# Nanobody design against a gammaproteobacterial protein

The target is a predicted transcriptional regulator from Gammaproteobacteria, or possibly one domain of it.

Target sequence: MTTARIGVMPEHMIRRRMLAIAKGAYIPEPGEPKVWYASMKAASAVFSEENMNLLRIIDEKKPETVSELAELTGRAKSNLSVTLKNLEQKSLIRMVAGKGKAKKPVAMFTDVEIVISLAFERRFEALQVA

Starting nanobody, numbered sequentially along the chain: QVQLVESGGGLVQAGASLRLSCAASGSGLNSINAILGWYRQAPGKQRELVAAILTIFNDPNYADSVKGRFTISRDRAKNMVYLQMNSLKPEDTAVYYCNFRASGLGSSEESWGQGTQVTVSS

Here is the predicted structure of the unmutated complex.
């Protein structure tokens, strides 16, 4: 069971944090959210009920192919393939080698914690990135 | 795991231009939380960030010393990152490294190329 811990804060703070890390001016602490979204709307589009339910089915049933997952979910294979590609781009799943030439999805996590924290915002606002 | 290979370095005279290329391959390039960048290191100096593209915002950022002279760009279809270096100065002499850094939901990843030498003579 793996929990993703993500943050939400204004875009300018995300930019400041990322640049400080790239310049070596900031080292994230253990447990600090590694992925940050610019709004709750952006976060909820990624961590929708539909996406989370799909991740949990993948983790529980461990389908060996996209076709097997299509059967488990009652979804058309072509629609599901598009969804899985989008989820992989968002790092919610990985597509790995399965049986033969087929690829199978592996869920990266099943649980999500969303952090909105004034303490983190103040920390990132204070970073020197110029 | 992402692999990076730089090319395009060489010896040029001050005022000249060079275009560095970075070919990226491997798994993880689809991460939505990644930084693609160019760093440089002159002998006896610390490695410094030259230019970066923040994938969330898809806009470039530059060190003050290269603003107006260098341009970072990417070709997503070819998984290429470029650094166009104009009006080169002797101070730009360094080994230039391509860097990929991704903060993933399950793990963080960083990859470096082996570097390409740029030498600017006066």
């Amino acid at each position: 069971m793996t929990t993703a811990r993500i943050g939400v804060m204004p875009e300018h703070m995300i930019r400041r944090r990322m640049l400080a890390i790239a310049k070596g001016a900031y080292i994230p602490e253990p447990g600090e959210p590694k992925v940050w979204y610019a709004s709750m709307k952006a976060a909820s589009a990624v961590f929708s009920e539909e996406n989370m339910n799909l991740l949990r089915i993948i983790d529980e049933k461990k389908p060996e192919t996209v076709s097997e997952l299509a059967e488990l979910t009652g979804r058309a294979k072509s629609n599901l393939s598009v969804t899985l590609k989008n989820l992989e781009q968002k790092s919610l799943i990985r597509m790995v080698a399965g049986k033969g030439k087929a690829k199978k999805p592996v869920a990266m996590f099943t649980d999500v914690e969303i952090v909105i924290s004034l303490a983190f915002e103040r920390r990132f606002e204070a970073l020197q990135v110029a | 795991q992402v692999q990076l290979v730089e090319s395009g370095g060489g010896l040029v005279q001050a005022g000249a231009s060079l275009r560095l290329s970075c070919a990226a391959s491997g798994s993880g390039l689809n991460s939505i939380n990644a930084i693609l960048g160019w760093y440089r290191q002159a002998p006896g100096k610390q490695r410094e960030l030259v230019a970066a593209i923040l994938t969330i915002f898809n806009d470039p950022n530059y060190a003050d010393s290269v603003k107006g002279r260098f341009t970072i760009s990417r070709d997503r279809a070819k998984n290429m990152v470029y650094l166009q270096m104009n009006s080169l100065k002797p101070e730009d002499t360094a080994v230039y490294y391509c860097n990929f850094r991704a903060s993933g939901l399950g793990s963080s990843e960083e990859s470096w190329g082996q570097g390409t030498q740029v030498t600017v003579s006066s």

All structures and binding outcomes here are computed predictions, not measurements.

## 1. Arg101 to Lys

Does changing the binder's Arg101 to Lys make it bind more or less avidly than the starting nanobody, our first working design?

Prediction: About equally avidly. Arg101, in CDR3, only grazes the target's Ile21 and Ala22, and lysine makes no steady contact. Binder Ile32 and Tyr39 also lose their packing on target Tyr37 and Ala22. Neither long, positive side chain seems to offer much to this nonpolar patch. The working design is unchanged.

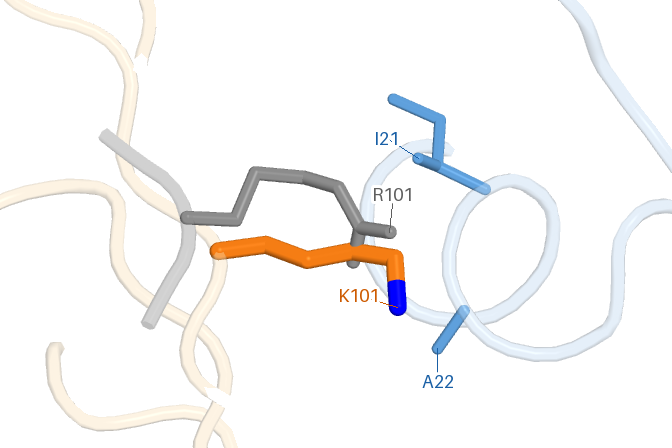
Arg101 to Lys near target Ile21 and Ala22, with the old side chain gray, the new one orange and target residues blue. Only one of the repeated predictions is pictured each time, with dashes for its possible hydrogen bonds; only those that persist from model to model count as bonds in the text.

## 2. Asp59 to Ser, Arg101 to Ser, Gly104 to Ser and Ser108 to Thr

Do these four substitutions make the modelled complex less stable?

Prediction: No, stability is about the same. In CDR2, Ser59 replaces a salt bridge to target Arg15 with a hydrogen bond. In CDR3, Ser101 has no steady partner, while Ser104 and Thr108 stay at the fringe, near target Lys34. The salt bridge may be dispensable, though opposing effects could cancel. None is kept.

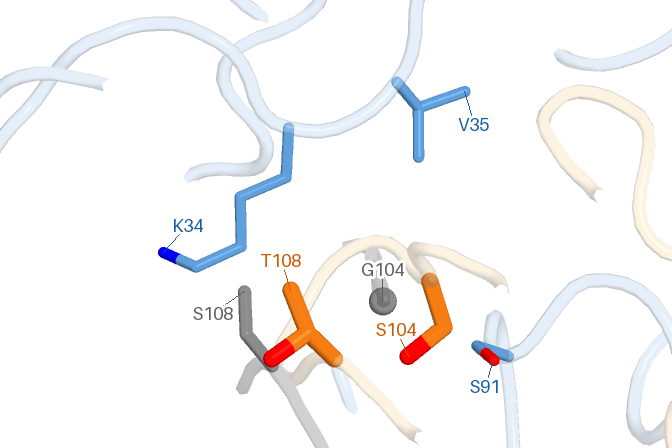
Gly104 to Ser and Ser108 to Thr, with target Lys34, Val35 and Ser91.

## 3. Gly104 to Glu and Leu105 to Arg

Where does this CDR3 mutant land relative to the working design?

Prediction: Below it. Leu105 nestles among the target's Val35, Phe47, Ser91, Leu92 and Phe109, whereas arginine holds none of these contacts. Glu104 gains a backbone hydrogen bond to target Lys34. Putting a charge at a largely hydrophobic site is the likely cost, although the two substitutions are not separated. Both are dropped.

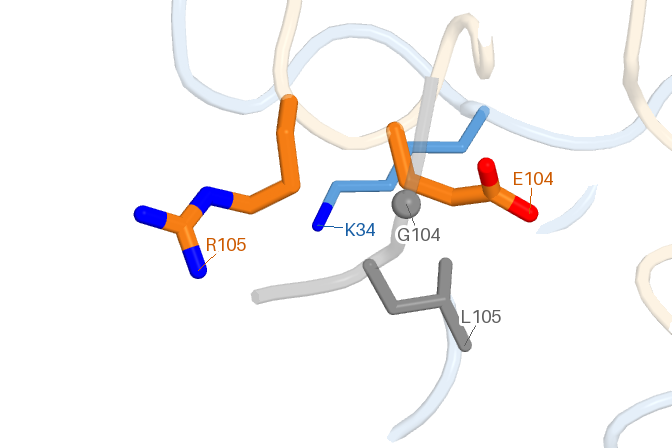
Leu105 to Arg and Gly104 to Glu near target Lys34, with the old binder laid onto the new pose.

## 4. Ser31 to Ile, Phe57 to Met, Arg101 to Thr and Leu105 to Arg

Is this mutant expected to bind more or less avidly than the working design?

Prediction: Far less avidly. No reliable binding arrangement emerges, so the new contacts are unknown. Ser31 and Arg101 were marginal, but Phe57 in CDR2 lay against target Glu11, Ile14 and Arg15, and Leu105 occupied the hydrophobic site. Altering two anchors at once plausibly explains the size of the drop. The mutant is discarded.

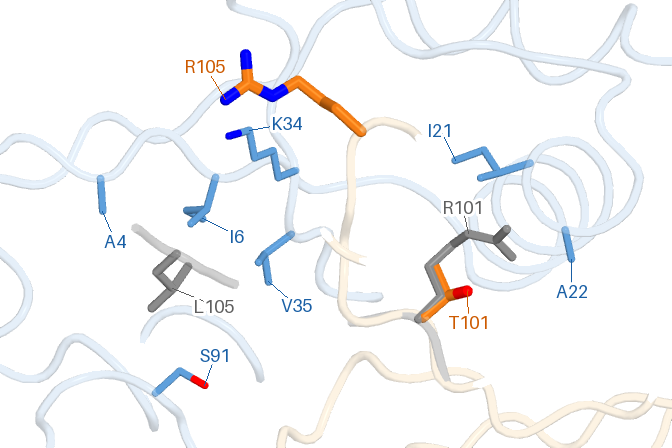
Leu105 to Arg and Arg101 to Thr, laid onto the earlier design's pose, with target residues including Ile21, Ala22, Val35 and Ser91.

## 5. Asp59 to Glu and Gly106 to Asp

Does this pair make the modelled association less stable?

Prediction: No, it becomes more stable. The contacts do not explain why. Glu59 loses the salt bridge to target Arg15 and sits near the like-charged target Glu11. Asp106, in CDR3, just brushes target Met108 and Phe109, where glycine had no steady contact. Replacing glycine might stiffen the loop beside Leu105, but that is conjecture. Both enter the working design.

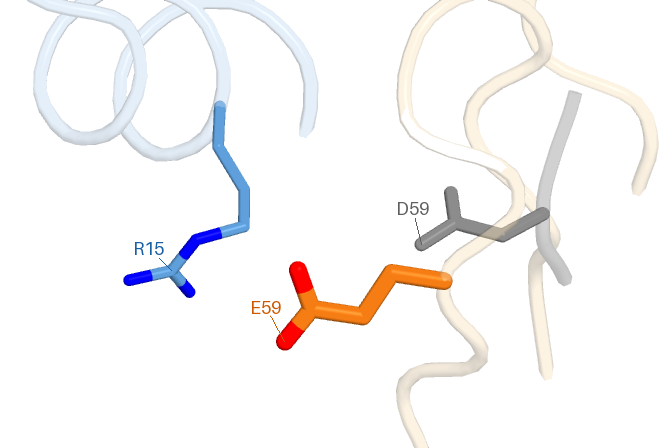
Asp59 to Glu beside target Arg15.

## 6. Ile35 to Val, Glu59 to Ala, Asn61 to Gly and Asp106 to Ala

Where do these four smaller side chains place the mutant relative to the working design?

Prediction: Below it. Val35 in the binder's CDR1 gains packing on target Met18, and Ala59 rests on target Arg15. However, Gly61 in CDR2 nearly loses the hold asparagine had on target Leu19, Ala106 only skims target Phe109, and binder Phe57 shifts from target Arg15 to Ala38. Thinner coverage of the target helix may contribute, but no single substitution can be blamed. None is kept.

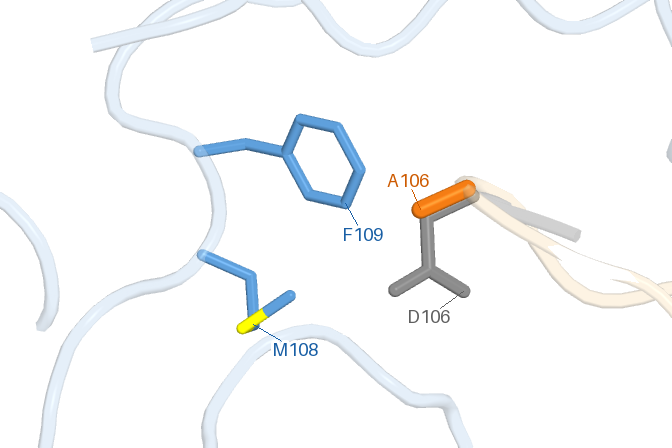
Asp106 to Ala, with target Met108 and Phe109.

## 7. Ser31 to Phe, Asn58 to Asp, Arg101 to Tyr and Ser108 to Val

Is this mutant predicted to bind more or less avidly than the working design?

Prediction: More avidly. Two glancing CDR3 contacts become firm: Tyr101 lies against target Ile21, and Val108 against target Lys34. An aromatic ring suits isoleucine, and valine can cover the hydrocarbon stem of lysine. Binder Ile35 and Tyr39 also gain packing on target Ala22, and binder Ile56 on target Met18. Positions 31 and 58 have no steady contact before or after. The added packing probably helps, though credit belongs to the group, and all four are carried forward.

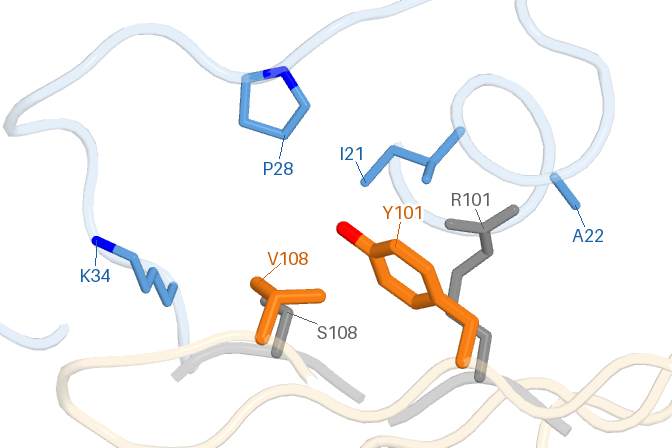
Arg101 to Tyr and Ser108 to Val, with target Ile21, Ala22, Pro28 and Lys34.

## 8. Val108 to Trp

Does tryptophan here make the modelled complex less stable?

Prediction: Yes, it becomes less stable. Valine sits against target Lys34, but tryptophan finds no steady partner, and a new contact between binder Asn33 and target Val35 does not compensate. The large ring seems unable to use the spot that a compact side chain reaches. Val108 stays.

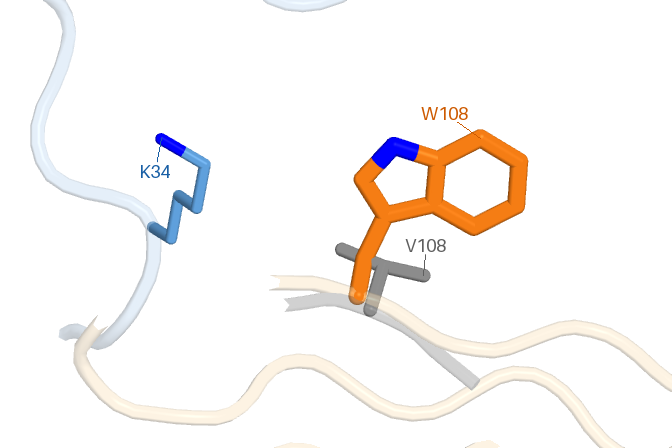
Val108 to Trp beside target Lys34.

## 9. Glu59 to Tyr

Where does the Tyr59 mutant land relative to the working design?

Prediction: On par. In the current working design, Glu59 both lies against target Arg15 and forms a salt bridge with it. Tyrosine keeps the packing without the charge pairing, which suggests that a negative charge is optional here. Glu59 is retained.

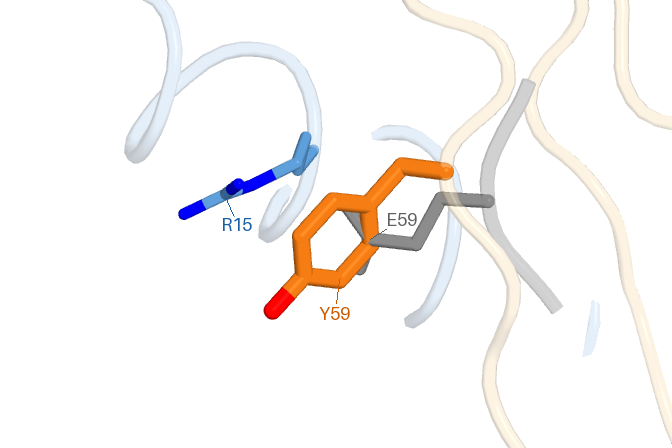
Glu59 to Tyr beside target Arg15.

## 10. Leu54 to Tyr

Should we expect the Tyr54 mutant to bind more or less avidly than the working design?

Prediction: About equally avidly. Leu54, in CDR2, covers target Arg15, Met18 and Leu19, while tyrosine covers Ile14, Arg15 and Met18. Nearby, binder Phe57 loses target Ile14 and binder Ile35 picks up target Leu19. Contacts along the helix appear to be redistributed without net benefit. Leu54 remains.

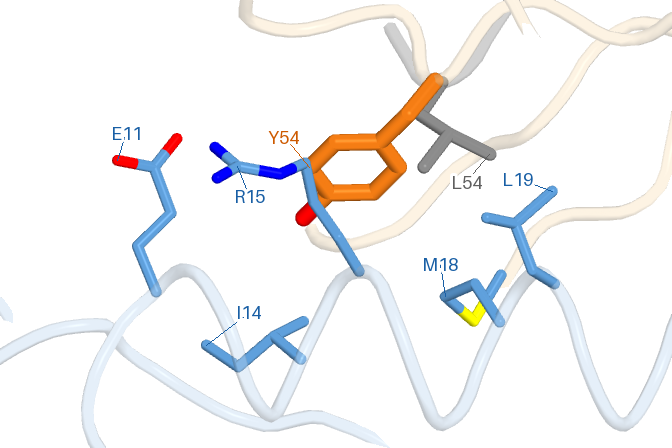
Leu54 to Tyr, with target Glu11, Ile14, Arg15, Met18 and Leu19.

## 11. Ser103 to Asp

Does aspartate at this CDR3 position make the modelled association less stable?

Prediction: Yes, it becomes less stable. Ser103 rests on target Lys34 and hydrogen-bonds to its backbone. Aspartate keeps the packing but trades that bond for a salt bridge to target Arg17. Stripping water from a carboxylate in a close-packed spot may cost more than the bridge returns. Ser103 stays.

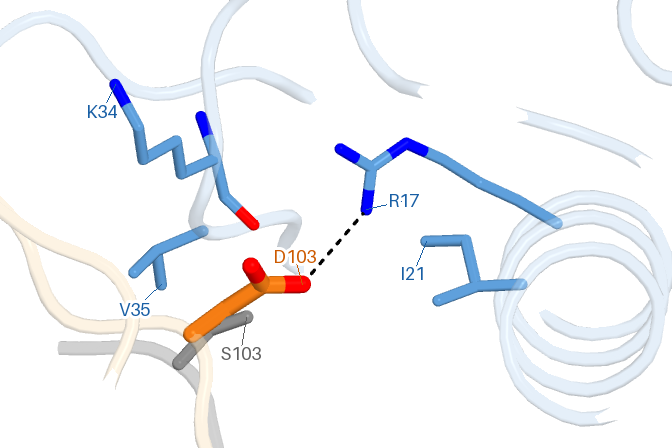
Ser103 to Asp, with target Arg17, Ile21, Lys34 and Val35.

## 12. Leu105 to Met

Where does the Met105 mutant land relative to the working design?

Prediction: On par. Methionine keeps the target's Val35, Phe47 and Phe109, gives up Leu92, and reaches Ala4 and Ile6. Binder Asp106 loses its packing on target Phe109. Unlike arginine, this flexible, uncharged side chain still occupies the site, so hydrophobic character seems more important than exact shape. Leu105 is retained.

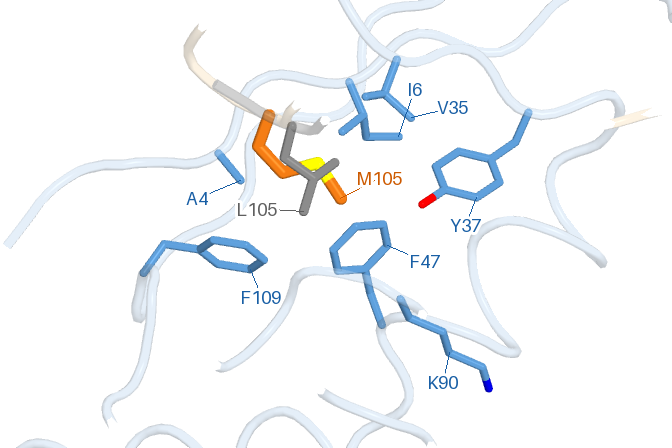
Leu105 to Met, with target residues including Ala4, Ile6, Val35, Phe47 and Phe109.

## 13. Ser103 to Ala

Is the Ala103 mutant predicted to bind more or less avidly than the working design?

Prediction: About equally avidly. Alanine still sits against target Lys34 but lacks serine's hydrogen bond to its backbone. That bond therefore seems to be worth little, and the aspartate penalty more likely comes from added charge or bulk. The working design keeps serine.

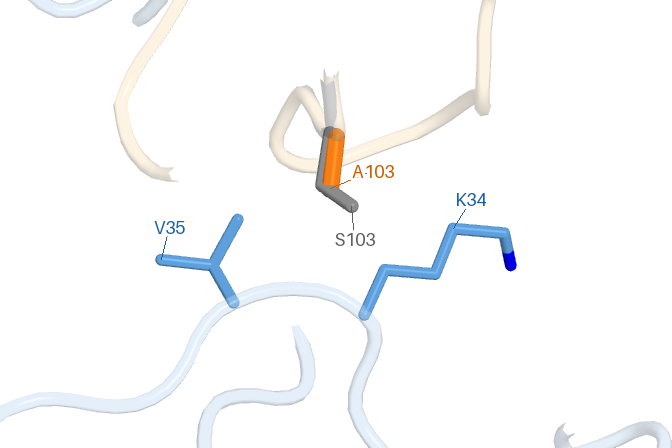
Ser103 to Ala, with target Lys34 and Val35.

## 14. Leu54 to Phe

Does phenylalanine here make the modelled complex less stable?

Prediction: No, stability is about the same. It covers target Arg15, Met18 and Leu19, as leucine does. Binder Glu59 gives up its packing and salt bridge with target Arg15, while Glu59 and Pro60 gain backbone hydrogen bonds to that residue. As with tyrosine, there appears to be room for a ring but no reward. Leu54 stays.

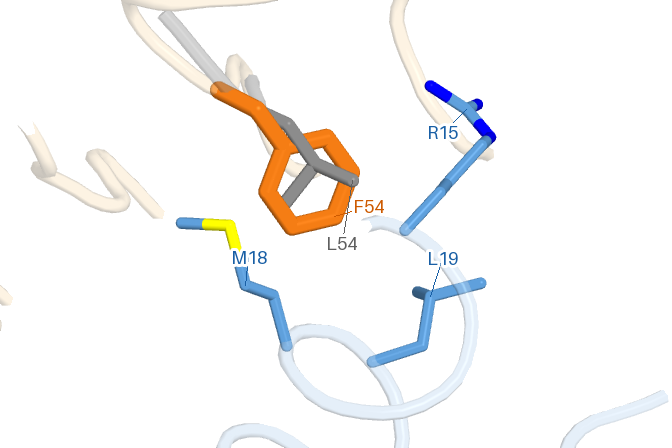
Leu54 to Phe, with target Arg15, Met18 and Leu19.

## 15. Phe57 to Tyr

Where does the Tyr57 mutant land relative to the working design?

Prediction: Below it. Tyrosine keeps the contacts with target Glu11 and Arg15 but loses Ile14, and neighbouring binder Ile56 leaves target Met18. The added hydroxyl probably nudges the ring away from the nonpolar face of the helix. Phe57 is retained.

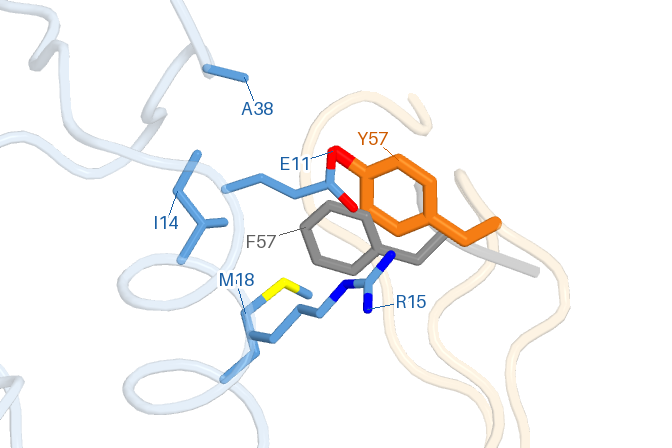
Phe57 to Tyr, with target Glu11, Ile14, Arg15, Met18 and Ala38.

## 16. Gly104 to Leu

Is the Leu104 mutant expected to bind more or less avidly than the working design?

Prediction: More avidly. Leucine itself only brushes target Lys34, Val35 and Ser91, little more than glycine does. The new contacts arise in CDR1: binder Asn30 hydrogen-bonds to the backbone of target Gln89, Ile32 rests on that same residue, and Ile35 reaches target Ile21. The benefit may be indirect, with leucine shaping CDR3 or seating the neighbouring loop. Leu104 joins the working design.

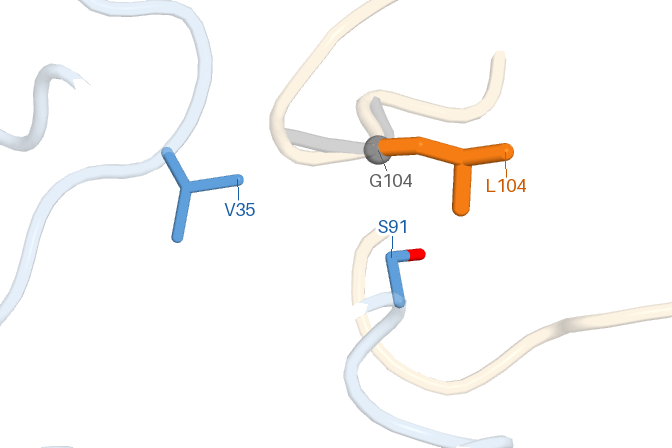
Gly104 to Leu, with target Val35 and Ser91.

## 17. Ile32 to Tyr, Thr55 to Ser, Ser103 to Ala and Ser107 to Asp

Do these four substitutions make the modelled association less stable?

Prediction: Yes, it becomes less stable. Tyr32 in CDR1 keeps target Gln89 and adds Lys90, while position 55 in CDR2 still has no steady partner. Ala103 stays against target Lys34, and Asp107 in CDR3 grazes it as serine did. These contacts do not explain the decline. Ala103 was neutral alone in an earlier working design, which points tentatively to the other three. None is kept.

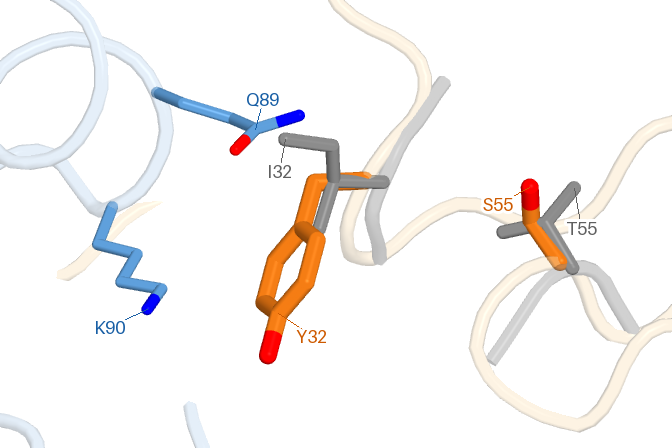
Ile32 to Tyr and Thr55 to Ser, with target Gln89 and Lys90.

## The final design

Mutant 16 is the best overall, predicted to bind far better than the start and with a confidently modelled interface. It carries Ser31 to Phe, Asn58 to Asp, Asp59 to Glu, Arg101 to Tyr, Gly104 to Leu, Gly106 to Asp and Ser108 to Val.

Final sequence: QVQLVESGGGLVQAGASLRLSCAASGSGLNFINAILGWYRQAPGKQRELVAAILTIFDEPNYADSVKGRFTISRDRAKNMVYLQMNSLKPEDTAVYYCNFYASLLDSVEESWGQGTQVTVSS

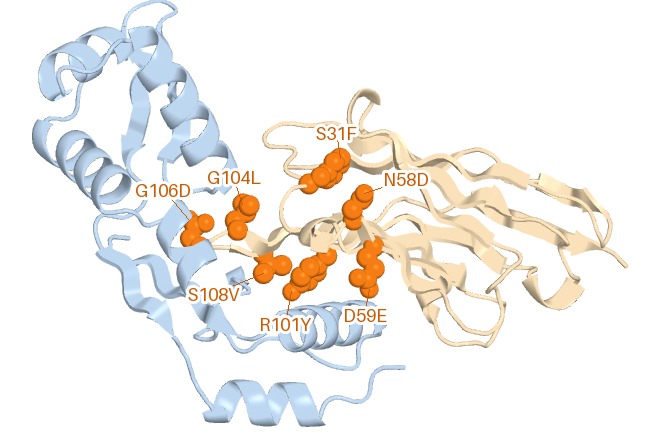
The final complex, with the target pale blue, the binder pale orange and side chains that differ from the start as orange spheres.

## What does this target want from a binder?

The predictions favor mostly nonpolar coverage of two regions. The first is the target helix from Glu11 to Lys23. Binder Phe57 covers target Ile14, and position 54 accepts leucine or an aromatic ring over target Met18. Binder Ile35, Ile56, Asn61, Tyr101 and the framework residues Tyr39 and Leu49 extend that coverage. Position 59 accepts glutamate or tyrosine against target Arg15.

The second is the site around target Val35, Phe47 and Phe109, where the predictions favor leucine or methionine at binder position 105. Beside it, they favor leucine over glycine at 104, and small, uncharged side chains against target Lys34: serine or alanine at 103 and valine at 108. Binder Asp106 borders target Phe109, and CDR1 adds contacts with target Gln89.

The substitutions to avoid, according to the predictions, are tyrosine at 57, aspartate at 103, tryptophan at 108 and probably arginine at 105, which appears only in combinations. A new salt bridge or a larger side chain is not in itself a sign of better predicted binding.